The target is a bacterial redoxin.

Target sequence: MMNYRLASLVTMLAVAFFSAMPNQVLASGQALEEAKALLKGEMAKFQLHDEPRELPYIAVTDEAGNPVSLADFSGRVVLLNIWATWCAPCVAEMPSLNALQERAAGTEFDVVPLSVDRGSVVVQKFYNQHELRHLLIFMDEAGNSVSELEVGGLPTSILIDHNGREVGRFEGDANWNSDDVIRLIGAYVRAARRQDS

Starting binder sequence: DDDDVVFRYGDLRVRVRNLNGPNDPDHPVRALVIPKGPGHYRVAIYPPRKPGTYRYRVRFELPNSVTEAESELKPGESAEYEVSD

All structures and effects on binding described here are computed, not measured.

Trial 1 makes P28Q and A31L in the starting binder. P28 is a loop residue resting against target R133, and A31, on strand 3, only grazes target L136. The pair is predicted to be neutral for binding, so the starting design stays the running best. Q28 finds no steady partner and L31 still only grazes L136, which suggests that the proline's contact is dispensable.

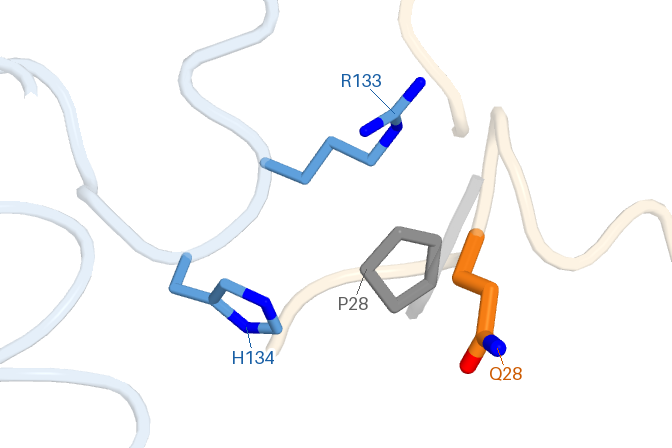
P28Q near target R133 and H134, with the old side chain in gray, the new one in orange and target residues in blue. Here and below, any dashes link polar atoms that lie close in one sampled model; the description keeps to bonds found in a majority of the models.

Trial 2 combines L32A and R42Q. L32, on strand 3, lies against target F73, L136 and F138, while R42, on strand 4, forms a salt bridge with target D72. The variant's predicted affinity decreases, and it is dropped. No reliable bound arrangement emerges. Losing hydrophobic bulk or losing the charge pair could be responsible, and this trial cannot separate them.

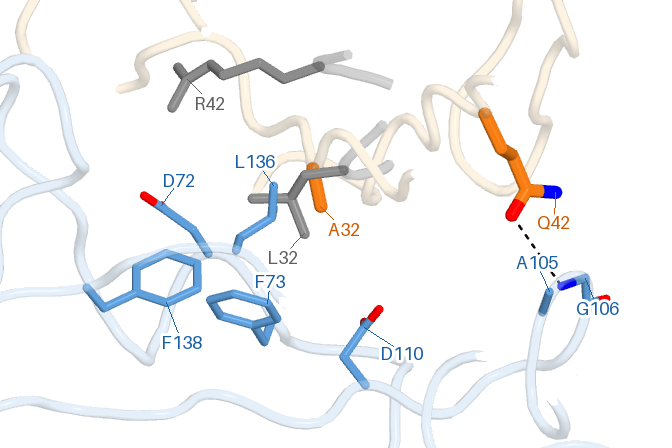
L32A and R42Q, with target residues including D72, F73, L136 and F138.

Trial 3 is Y46F. On strand 4, Y46 hydrogen-bonds to target D62 and packs against D62, E63 and L136. In the prediction, Y46F leaves complex formation essentially unaffected, and tyrosine stays. F46 keeps the packing without the hydrogen bond, so the ring seems to matter more than its hydroxyl.

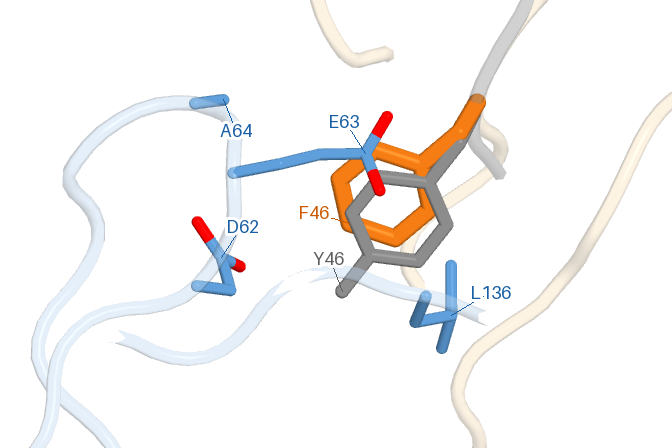
Y46F with target D62, E63, A64 and L136.

Trial 4 replaces the same tyrosine, with its ring against target D62, E63 and L136, by Y46R. The binder is expected to bind less tightly, and the mutation is discarded. The complex can no longer be placed with confidence. Although two acidic residues are close, a flexible positive side chain apparently cannot stand in for the flat ring that tyrosine and phenylalanine share.

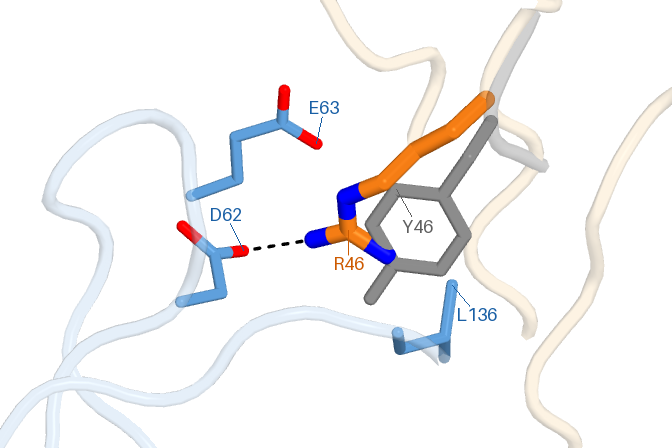
Y46R with target D62, E63 and L136.

Trial 5 is E77Q, at a loop residue that brushes target A64. The mutation is predicted to be neutral for binding and is not kept. Q77 brushes A64 in the same way, and with no charged partner here, the negative charge probably contributes little.

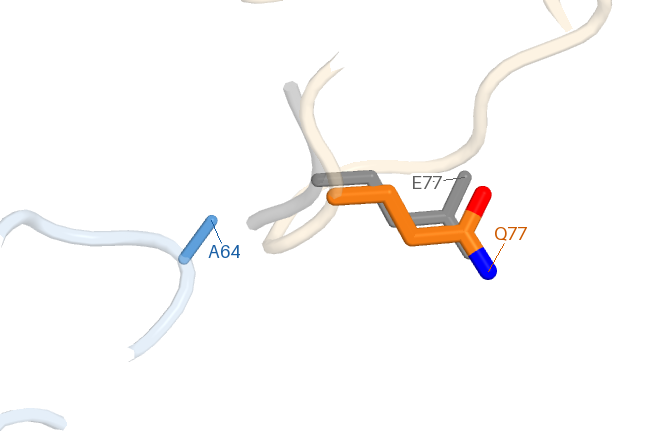
E77Q beside target A64.

Trial 6 is A44I, on strand 4, where the alanine has no steady contact with the target. Predicted affinity increases, and this variant becomes the running best. I44 just reaches target D62 and N66. Elsewhere, binder Y9 gains packing on target G75, and binder E80 loses both its hydrogen bond to N66 and its closeness to the like-charged D62. Isoleucine suits a strand and may fill spare room, while easing the repulsion could also help.

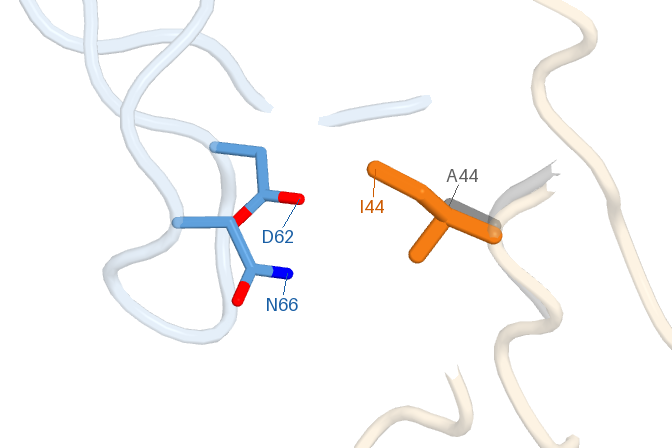
A44I with target D62 and N66.

Trial 7 is E80D, on strand 7, where the glutamate now barely meets target N66. Complex formation is predicted to be about the same, so the running best is unchanged. D80 is equally marginal, suggesting that the length of this acidic side chain matters little. Binder Y9 loses a hydrogen bond to the target G75 backbone and binder R30 loses its packing on target H134, at no evident cost.

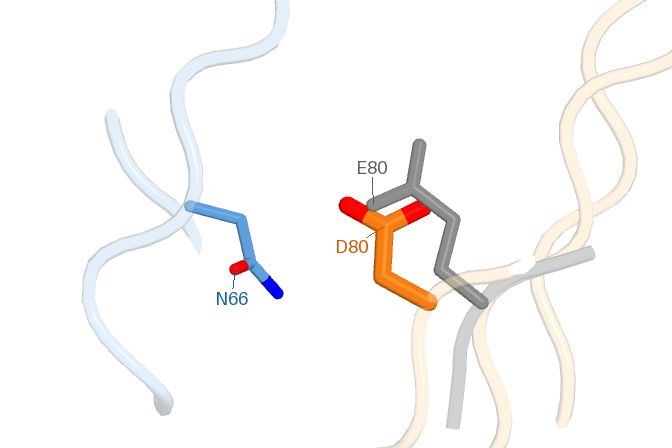
E80D beside target N66.

Trial 8 is G10R, at a loop glycine with no steady target contact. With G10R, the binder is expected to bind more tightly, and the mutation joins A44I in the running best. R10 forms a salt bridge with D196, near the target's C terminus, although binder Y9 loses its hydrogen bond to the target G75 backbone. The long, positive side chain likely helps by reaching a partner that glycine cannot.

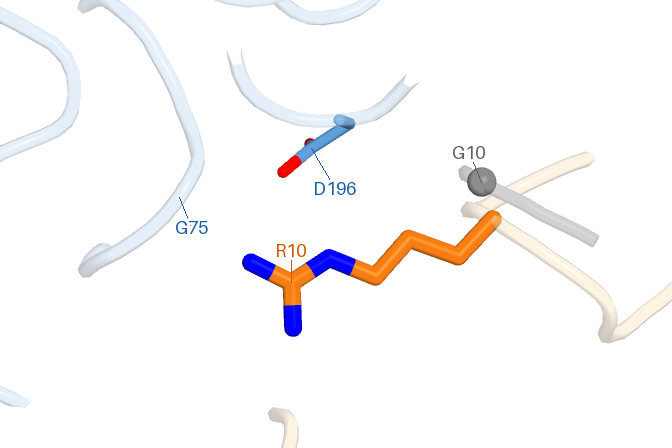
G10R with target G75 and D196.

Trial 9 is S71V, on strand 6, where the serine makes no lasting contact with the target. The mutation is predicted to be unfavorable for binding and is left behind. V71 makes no lasting contact either, so the interface does not explain the result.

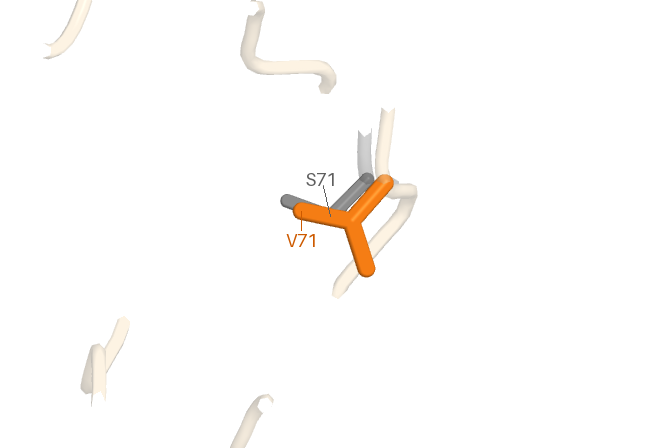
S71V, with no target residue close enough to be drawn.

Trial 10 pairs D1Y with S78L. D1, at the binder's N terminus, has no steady target partner, while the loop residue S78 hydrogen-bonds to target N66. Predicted affinity falls sharply, and neither mutation is kept. Y1 also lacks a partner, L78 merely skims target D62, A64 and N66, and binder R42 loses a hydrogen bond to the target P67 backbone. Leucine cannot replace the serine's hydrogen bond, a plausible cause, though D1Y may contribute.

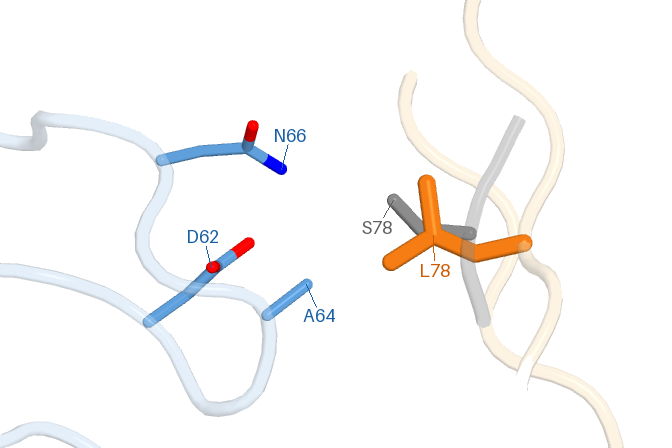
S78L with target D62, A64 and N66.

Trial 11 changes that serine alone, with S78K, again replacing the hydroxyl that bonds to target N66. The mutation is predicted to strongly disfavor complex formation, so serine stays. The variant has no dependable binding position. Together with the leucine variant, this suggests that the site suits a small polar residue and has little room for longer ones.

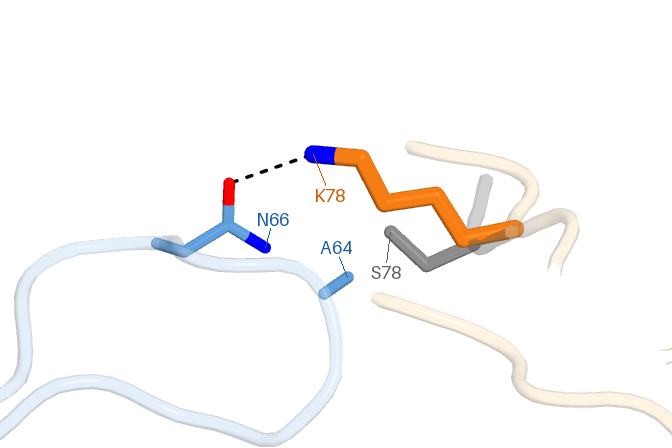
S78K with target A64 and N66.

Trial 12 is R49K. From its loop, R49 forms a salt bridge with target E63, packs against Y127 and hydrogen-bonds to the backbone of L132 and L135. The binder is expected to bind far less tightly, and arginine is retained. K49 lies against Y127 and I137 but makes neither the salt bridge nor the backbone bonds. Positive charge alone seems insufficient, probably because arginine's broad guanidinium group can bond in several directions at once.

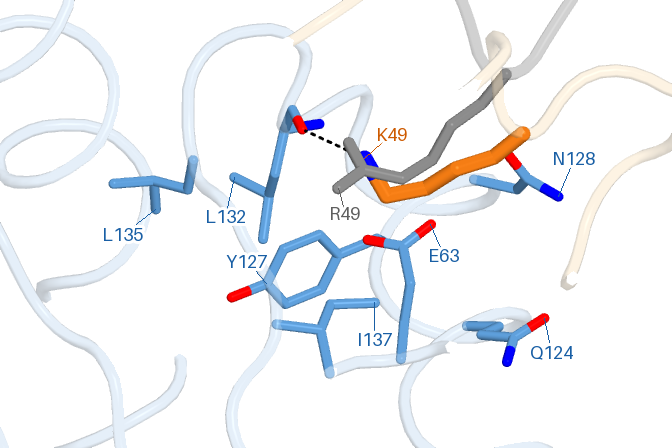
R49K with target residues including E63, Y127, L132, L135 and I137.

Trial 13 is H27N, at a loop histidine that leans on target R133. The mutation is predicted to be highly favorable for binding and enters the running best. N27 itself hardly touches R133, but binder K50 now packs against that residue despite their like charges. Binder R30 gains a hydrogen bond to the target L135 backbone, while R30 and Y46 lose their contacts with target E63. The benefit may be indirect, with the smaller side chain letting the binder settle differently.

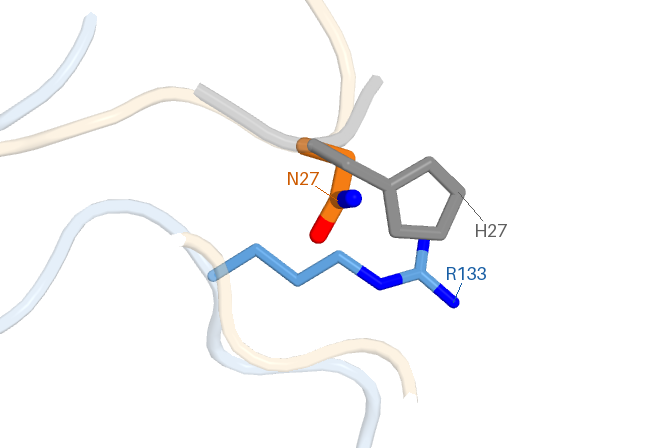
H27N beside target R133.

Trial 14 is R49E. In the running best, R49 pairs with target E63, bonds to the L132 and L135 backbone and packs against Y127, R133 and I137. Predicted affinity drops steeply, and the variant is set aside. No convincing complex is obtained. Glutamate would bring negative charge toward E63 and cannot donate hydrogen bonds to backbone carbonyls, which likely accounts for the loss.

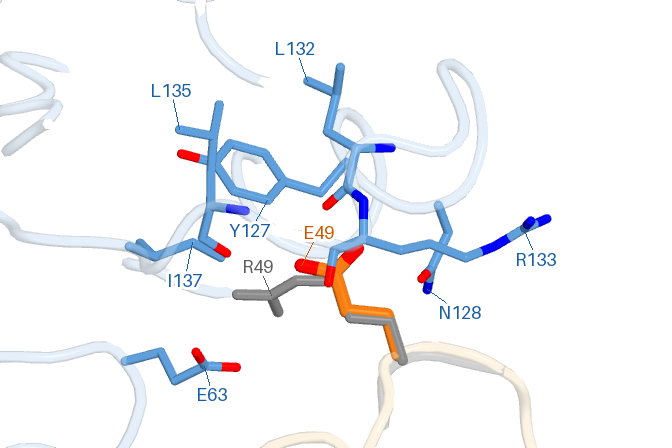
R49E laid onto the earlier design's pose, with target residues including E63, Y127, L132 and L135.

Trial 15 is R49D, replacing the same arginine and its links to target E63, L132 and L135. The mutation is predicted to strongly disfavor complex formation and is not adopted. D49 sits near the like-charged E63 with none of arginine's contacts. Binder R30 and L32 also come away from target H134 and F138, respectively. Repulsion may add to the damage, but the lysine result points to the loss of arginine's bonding network as the common cause.

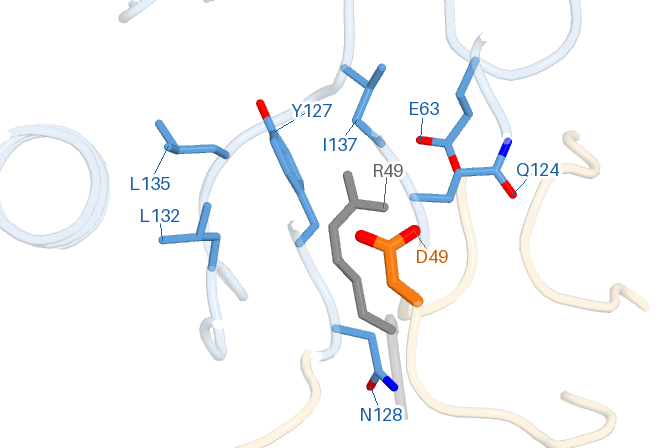
R49D with target residues including E63, Y127, L132 and L135.

Trial 16 combines Y9D and E80V. Y9, on strand 1, packs against target R76 and hydrogen-bonds to the S74 backbone, while E80 only brushes target N66. With both mutations, the binder is expected to bind more tightly, and both pass into the running best. D9 has no steady contact and V80 still only brushes N66. However, binder R10 now bonds to the S74 backbone and I44 packs against N66, while R42 loses its bond to the target P67 backbone. The gain may come through these neighbors and cannot be assigned to either mutation.

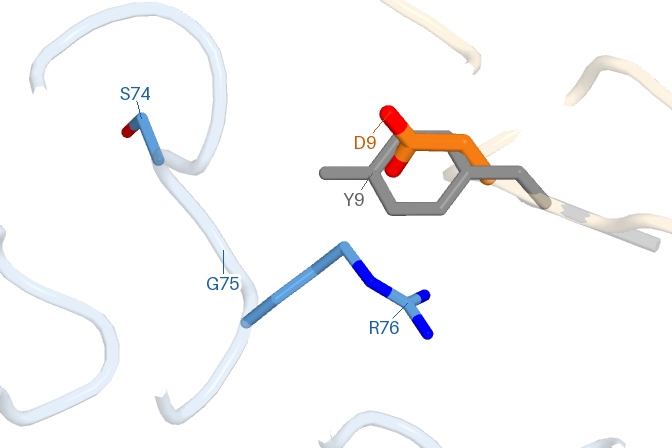
Y9D with target S74, G75 and R76.

Trial 17 is G76A, at a loop glycine that lightly touches target E63, A64 and Q124. The mutation is predicted to be very unfavorable for binding, and glycine stays. A76 has no steady contact. Binder R30 trades its bond to the target L135 backbone for a salt bridge with E63, Y46 packs on E63 again, and binder D26 makes a backbone hydrogen bond to target R133. This partly reverses the shift seen with H27N, perhaps because the loop needs glycine's small size or backbone freedom.

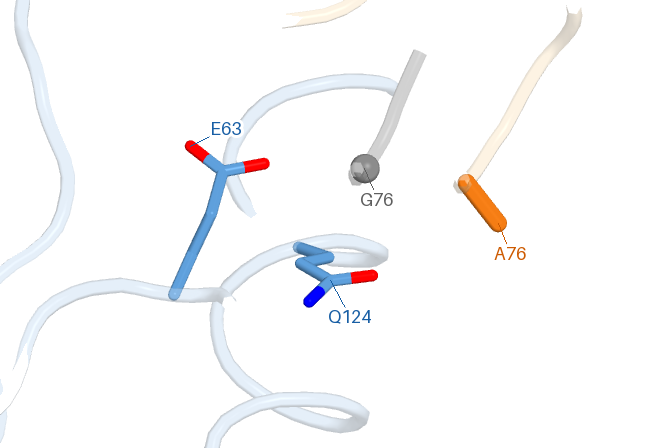
G76A with target E63 and Q124.

The best design overall is the one from trial 16, carrying Y9D, G10R, H27N, A44I and E80V. It is predicted to bind far more tightly than the starting binder, with a confidently modelled interface.

Final binder sequence: DDDDVVFRDRDLRVRVRNLNGPNDPDNPVRALVIPKGPGHYRVIIYPPRKPGTYRYRVRFELPNSVTEAESELKPGESAVYEVSD

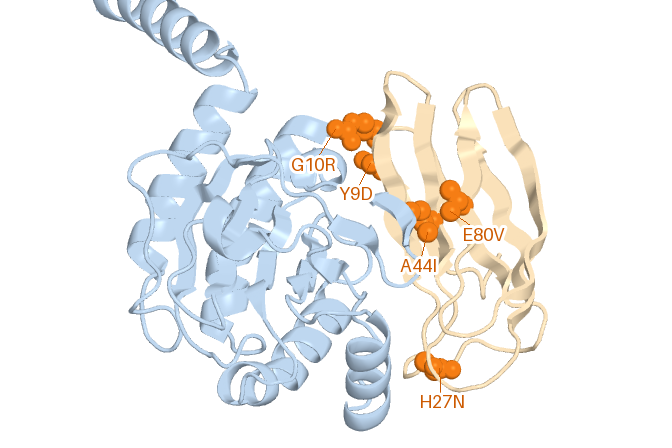
The final complex, with the target in pale blue, the binder in pale orange and side chains that differ from the start as orange spheres.

Against this target, the predictions favor arginine at binder position 49, linking target E63 to the backbone of L132 and L135, an aromatic ring at 46 against D62 and L136, and serine at 78 bonding to N66. Binder L32 supplies hydrophobic packing on target V68, F73 and F138, though it is tested only together with R42. Binder R30 lies against target H134 and L136 and bonds to the L135 backbone.

Around that core, the predictions favor asparagine at binder position 27, isoleucine at 44 and arginine at 10, with D9 and V80 supported only as a pair. They argue against lysine or an acidic residue at 49, arginine at 46, long side chains at 78, valine at 71 and even a methyl group added to G76.